# Shaping a minibinder for a site-specific integrase

The target is a site-specific integrase from Alphaproteobacteria, possibly a single domain of it: MQLFDPSGARKYLTVSERTAFLKVAERAPRDVRTLAMTLAWSGCRLSEALALTADRVDLAGGVLVFESLKKRQGGIYRAVPVPPALLEALDLVHGVREAQARRDRGRSLRLWPVARMTGWRMVHRVMTEAGLSGPAASPKGLRHAFGVAAV

The starting design is a 93-residue minibinder: MRFEPNGDFHNAAVNSLEHELLQAGGDSARLLALFDRLLALAIRYQIDLEGFFEAVRQRFREFRAEYGSSAHEKQFELILRRIREIRERLRRQ

Predicted complex (target, then binder):
Amino acid sequence: MQLFDPSGARKYLTVSERTAFLKVAERAPRDVRTLAMTLAWSGCRLSEALALTADRVDLAGGVLVFESLKKRQGGIYRAVPVPPALLEALDLVHGVREAQARRDRGRSLRLWPVARMTGWRMVHRVMTEAGLSGPAASPKGLRHAFGVAAV
Amino acid sequence: MRFEPNGDFHNAAVNSLEHELLQAGGDSARLLALFDRLLALAIRYQIDLEGFFEAVRQRFREFRAEYGSSAHEKQFELILRRIREIRERLRRQ
């Protein structure tokens, strides 16, 4: 895992920067709030968040389920634990319980039915309001690198 | 439905633990309860437990380097001790 890009800039936010991002995100309006919180807590890619539907939110288990696009054969998924506050926000804003109770296509509709660039701008808005800038101030910067362990 | 054994689970779990450390001065009982819930989910979804434990250690190291608070050392030691106990139990199976 690379902590820096080829130019030497940090790829990811620090602990304090992520905390500042979350504080701003939790006060953002509706769809901006839930998208920003989802990325910060789950560490998923923006494209994966934008594909998320109501039936992939396990409210009782405390998990979001993302479909892996790397291995399309076999239906490989990722289970990602998230805090109750995010699940409550998702249900409040997107009507997850109501959508899941329906027997129609409503529960398979995307929670954020926007283009990728729109989603990027929603996250960038929160970054700017949190005073974050530079290459790490992007959806990718909310993901965390592992593997800096002892050599 | 088949699940990947690593990746996003590890990161999300340590993000939750990190957030709990930042709340209310690091309540040890709440932190340990959260860790136990995350462990149960990791087992349920067949997550790579050693990878999860290593991710926790690495995030605590990074947190310590950035915040430098001695108050969190007790919380770190509690979680690290719990990990050791789990490893010992798994080795006996």

The site includes a target strand running from Y77 to P81, the neighbouring V63 and V65, a helix end at W41 and S42, and a loop around H144 and F146. The binder's opening loop pairs with the strand, and its three helices cover the surrounding surface.

All structures here are predictions, and every verdict on binding is computed from them, not measured. Each candidate is built on and compared with the reference, the best design so far. Replacements always refer to binder residues.

## 1. What does A12->R + Y67->S do?

This candidate is predicted to bind worse. In the reference, A12 of the first helix rests against target S42 and P81, while Y67 of the third meets target V15 and S16. The candidate has no reliable placement, so its contacts are unknown. Arginine may crowd the space around alanine, or serine may leave a gap.

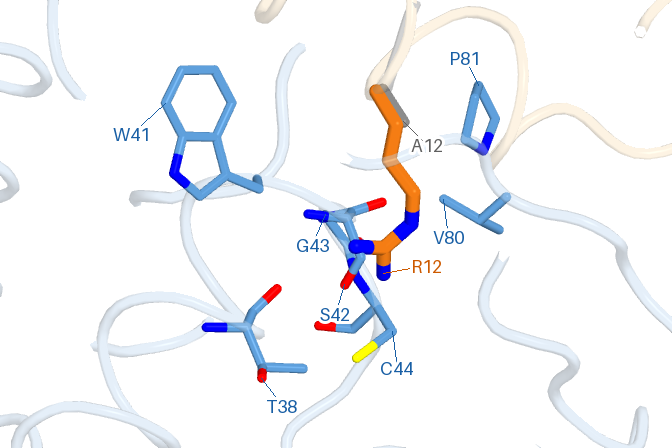
A12->R laid onto the earlier design's pose near target W41, S42 and P81, with the old side chain gray, the new one orange and target residues blue. Throughout, dashed lines are the polar contacts of just the one model drawn; a bond that most other predictions lack is treated as absent in the text.

## 2. How does E62->T + S69->K fare?

The pair is predicted to bind better and becomes the reference. E62, in the third helix, has no lasting contact, whereas T62 reaches target V151, a reasonable partner for its methyl group. Loop position 69 makes no consistent contact either way. The binder also repositions: its Y45 gains a hydrogen bond to target D58, and its Y67 leaves target V15. Neither replacement can be credited alone.

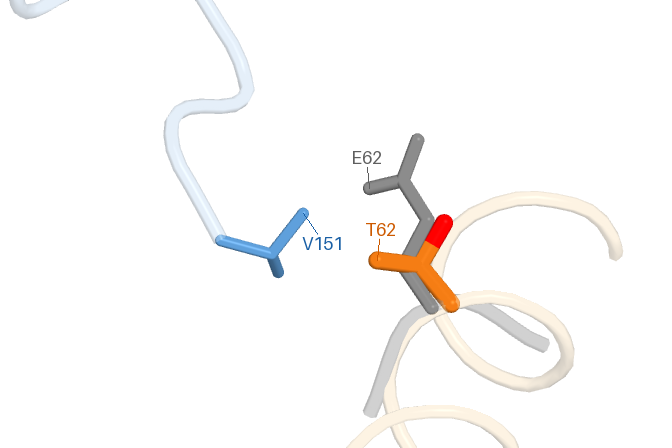
E62->T beside target V151, with the old binder laid onto the new pose.

## 3. What comes of A12->F + N15->V?

Predicted binding is worse. In the first helix, A12 touches target P81 and F146, but F12 keeps only P81. V15 meets target A150, where N15 only grazes F146. As the binder moves, its D8 loses salt bridges to target R78 and R143 and its F9 leaves P81, though its E4 gains a bridge to R78. A ring at position 12 may be too bulky for the existing fit.

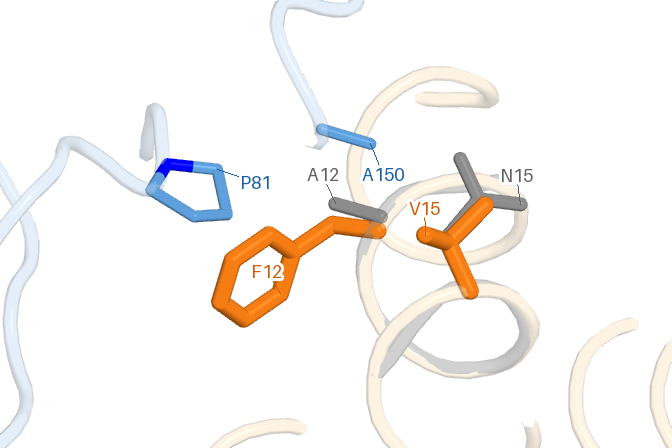
A12->F + N15->V near target P81 and A150, with the old binder laid onto the new pose.

## 4. What happens with D8->R?

The charge reversal is predicted to bind worse. D8, early in the first helix, forms salt bridges with target R78 and R143. R8 finds target E48 instead, but also brings its positive charge close to target R45 and R78. The binder shifts, and its Y45 loses the hydrogen bond to target D58. Repulsion among the arginines probably outweighs the new pairing.

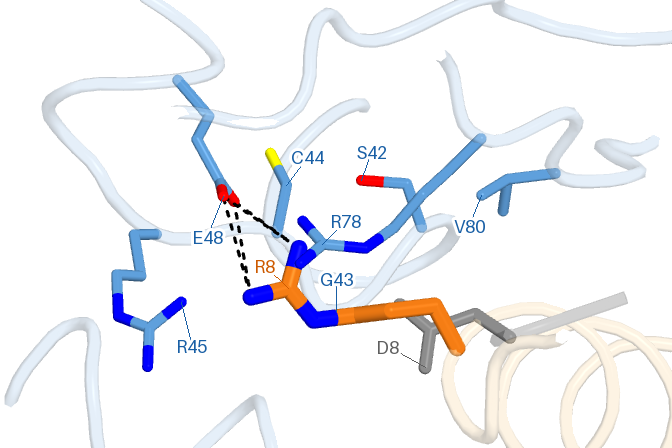
D8->R among target R45, E48 and R78.

## 5. Where does F9->K + E66->Q lead?

It leads to far worse predicted binding, with no dependable model of the complex. In the reference, F9 of the first helix lies against target P81, while E66 of the third has no stable partner. Aromatic rings sit well on proline, so trading one for a flexible, charged lysine is the likelier cause.

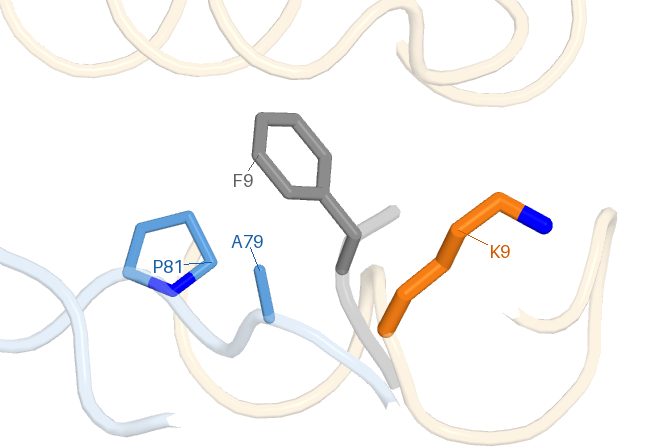
F9->K near target A79 and P81.

## 6. What is the effect of F3->Y + E66->K?

The candidate is predicted to bind worse. F3, in the opening loop, nestles among target V65, Y77 and A79, while Y3 retains only Y77. Position 66 lacks a regular contact before and after. Tyrosine's hydroxyl may be unwelcome in this nonpolar patch, although an effect of the lysine cannot be excluded.

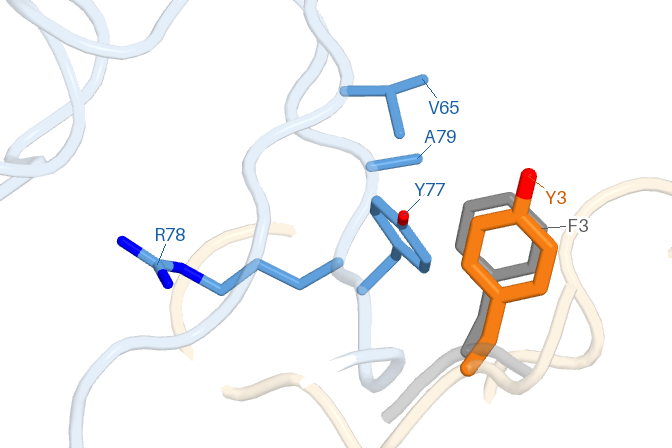
F3->Y beside target V65, Y77 and A79.

## 7. How does G7->Y + L41->I compare?

It is predicted to bind about as well, and the reference stays. Loop position 7 makes no sustained contact as glycine or tyrosine. In the second helix, L41 touches target G61 and V63, whereas I41 touches G62 and P81. Binder N6 and R37 gain hydrogen bonds to the target backbone, with no clear net benefit. Position 41 seems to tolerate a similarly sized hydrophobic residue.

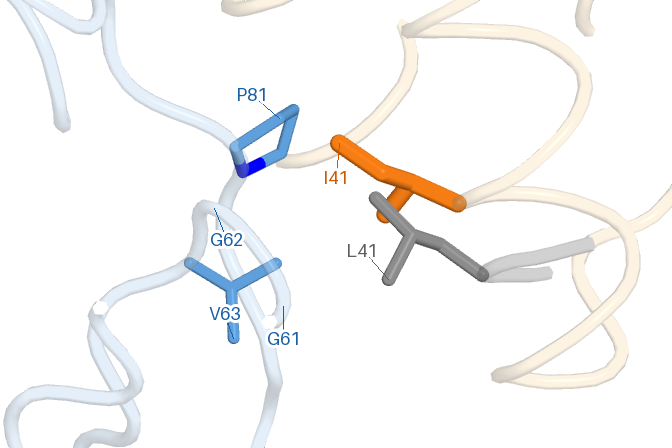
L41->I near target G61, G62, V63 and P81.

## 8. What does D8->L + N11->F bring?

This candidate is predicted to bind far better and takes over as the reference. L8 gives up aspartate's salt bridges and settles against target G43, C44, R78 and V80, while binder E4 now pairs with R78. One helical turn along, F11 meets target F146 as N11 does, but offers an aromatic face. Covering nonpolar surface appears to be worth more here than the lost charge pairs, though the two contributions are not separated.

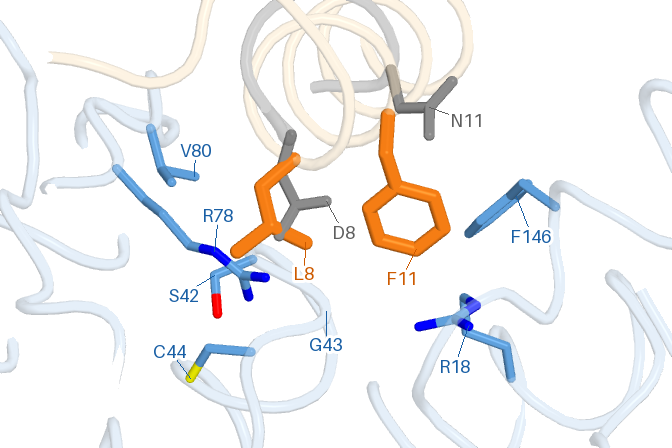
D8->L + N11->F among target G43, C44, R78, V80 and F146.

## 9. How does F9->I + R59->Q turn out?

Binding is predicted to be far worse. I9 loses the contact that F9 makes with target P81. In the third helix, Q59 forms a hydrogen bond to the backbone of target F146, which R59 only brushes. The binder moves, however, pulling its L8 off target G43 and C44 and breaking its E4 bridge to R78. A branched side chain may be a poor substitute for the flat ring.

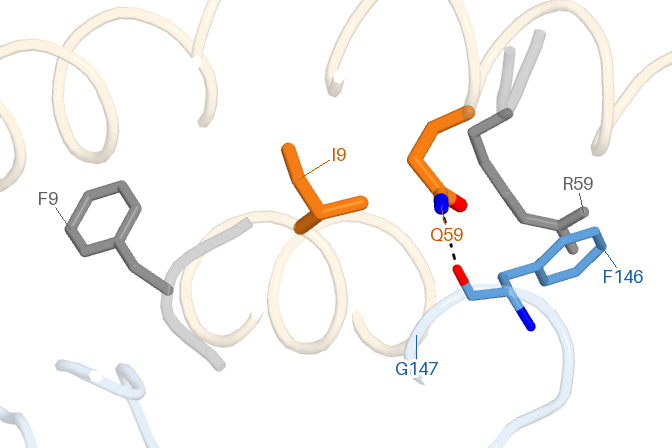
F9->I + R59->Q with target F146 and G147, the old binder laid onto the new pose.

## 10. What about F9->V?

Valine is predicted to bind far worse, and the complex cannot be modelled with confidence. This single replacement isolates position 9. Together with the lysine and isoleucine candidates, it suggests that being hydrophobic is not enough: the size and shape of the ring against target P81 seem to matter.

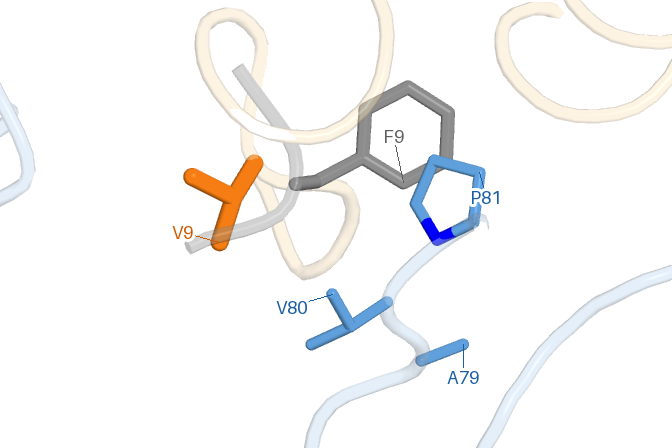
F9->V beside target A79, V80 and P81.

## 11. What follows from L8->D + Q58->E?

The prediction is for far worse binding. D8 regains a salt bridge to target R78 but loses leucine's contacts with G43, C44 and V80, and binder E4 loses its own bridge to R78. In the third helix, E58 drops the contact of Q58 with target A150. F11 is still present, so it is not enough to offset these two replacements.

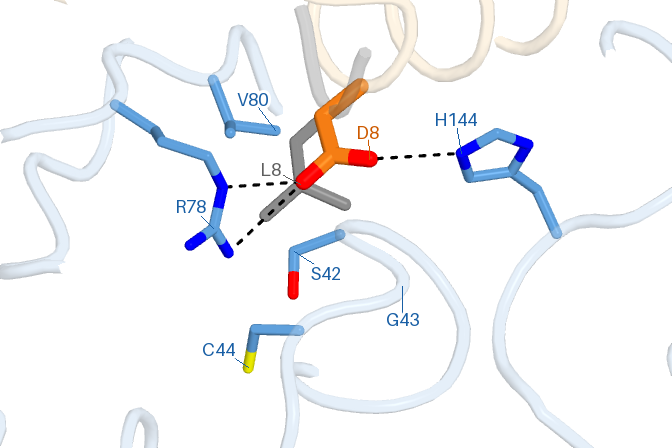
L8->D near target G43, C44, R78 and V80.

## 12. What does L8->S change?

Serine is predicted to bind worse. It keeps target R78 within reach but not G43, C44 or V80, and a new contact between binder F11 and target H144 does not compensate. This isolates a contribution from leucine, probably because it fills a hollow that a small polar residue leaves open.

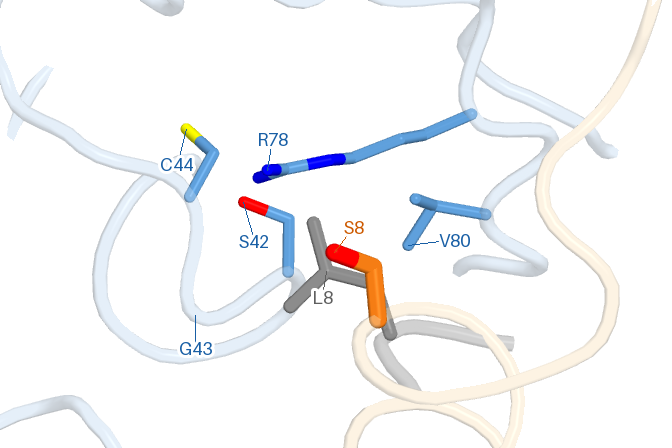
L8->S among target G43, C44, R78 and V80.

## 13. How does A12->G perform?

Glycine is predicted to bind better, and this candidate becomes the reference. A12 presses on target P81, whereas G12 only skims W41, V80 and P81. Next door, binder F11 gains contacts with target R143, H144 and A145. Glycine usually costs helix stability, but removing the methyl group may let this helix seat more closely. That also fits the worse predictions for candidates with arginine or phenylalanine here.

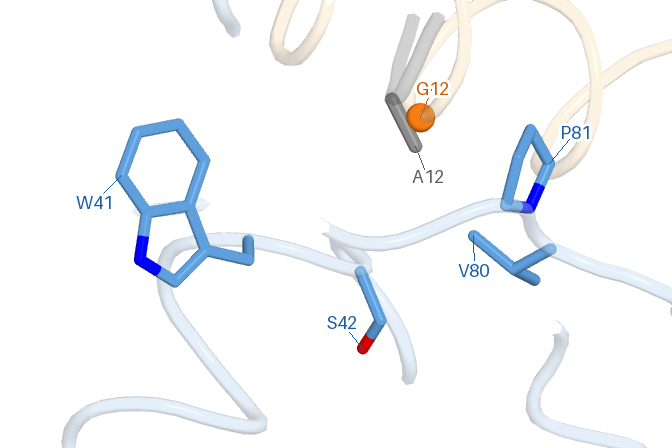
A12->G near target W41, S42, V80 and P81.

## 14. What results from F3->R + E4->T?

This pair is predicted to bind far worse. R3 abandons the patch of target V65, Y77 and A79. T4 loses both the salt bridge of E4 to target R78 and its backbone hydrogen bond with Y77. Binder M1 and R2 also let go of the strand. The opening loop seems to work as a unit, though either replacement could be what loosens it.

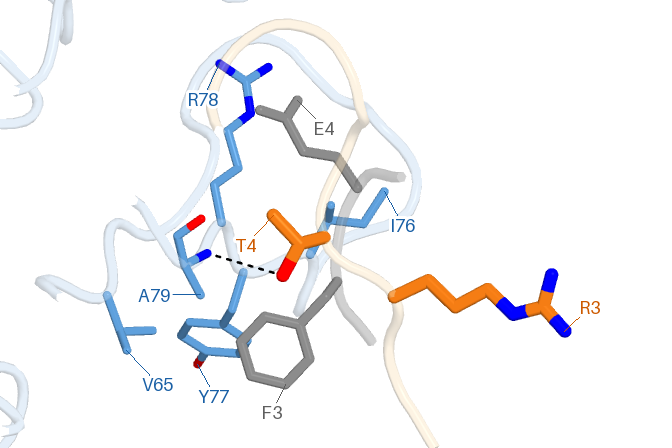
F3->R + E4->T along target V65 and I76 to A79.

## 15. What difference does L41->A make?

Alanine is predicted to bind worse. L41 leans on target V63, while A41 only just reaches G61 and V63. The binder shifts: its L8 leaves target C44 and its F11 leaves S42 and G43, both gaining F146. Since the isoleucine candidate holds level, bulk at position 41 probably helps prop the binder in place.

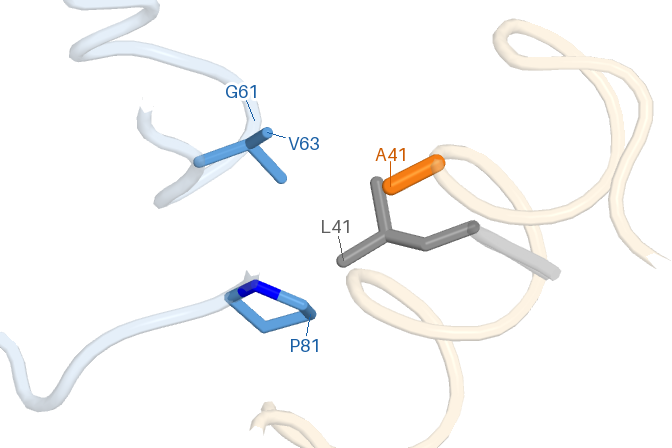
L41->A beside target G61, V63 and P81.

## 16. How does L8->Y + F11->L do?

Far worse binding is predicted. Y8 forms a hydrogen bond to target R143 but loses C44 and V80. F11 sits among target S42, G43 and R143 to A145, whereas L11 lies farther along, by F146, G147 and A150. Binder E4 also loses its bridge to target R78. The two sites seem to need particular shapes, so the aromatic and aliphatic residues cannot simply trade places.

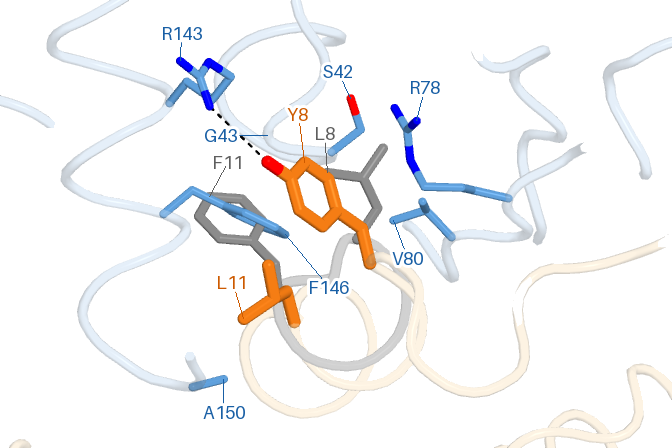
L8->Y + F11->L near target G43, R78, V80, R143 and F146.

## Which design comes out best?

Candidate 13 does, carrying D8->L + N11->F + A12->G + E62->T + S69->K. It is predicted to bind far better than the starting design, with a confidently modelled interface.

Its sequence is: MRFEPNGLFHFGAVNSLEHELLQAGGDSARLLALFDRLLALAIRYQIDLEGFFEAVRQRFRTFRAEYGKSAHEKQFELILRRIREIRERLRRQ

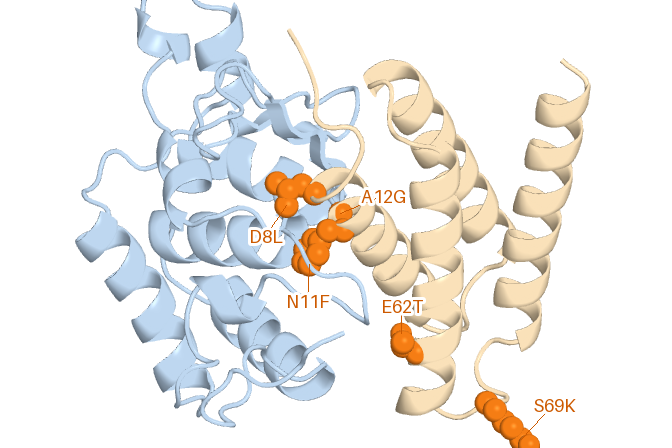
The whole final complex, with the target pale blue, the binder pale orange and side chains that differ from the start as orange spheres.

## What does this target want from a binder?

The predictions favor a closely fitted, largely nonpolar first helix. That means leucine at binder position 8 against target G43, C44 and V80, phenylalanine at 9 on target P81, and glycine at 12. Phenylalanine at 11 fits beside target R143 to A145, though it is never tested alone.

They also favor an opening loop paired with the target strand, with binder F3 in the patch of V65, Y77 and A79 and binder E4 bridging to R78. Binder position 41 suits a leucine-sized hydrophobic residue near target V63. Binder T62 ends up hydrogen-bonded to the backbone of target F146, but its benefit is not separated from that of K69.

The models argue against charged or small polar residues at binder position 8, losing the ring at 9, bulk at 12, added polarity at 3 and shrinking 41. A new salt bridge or hydrogen bond is not expected to pay off here if it costs the close nonpolar fit.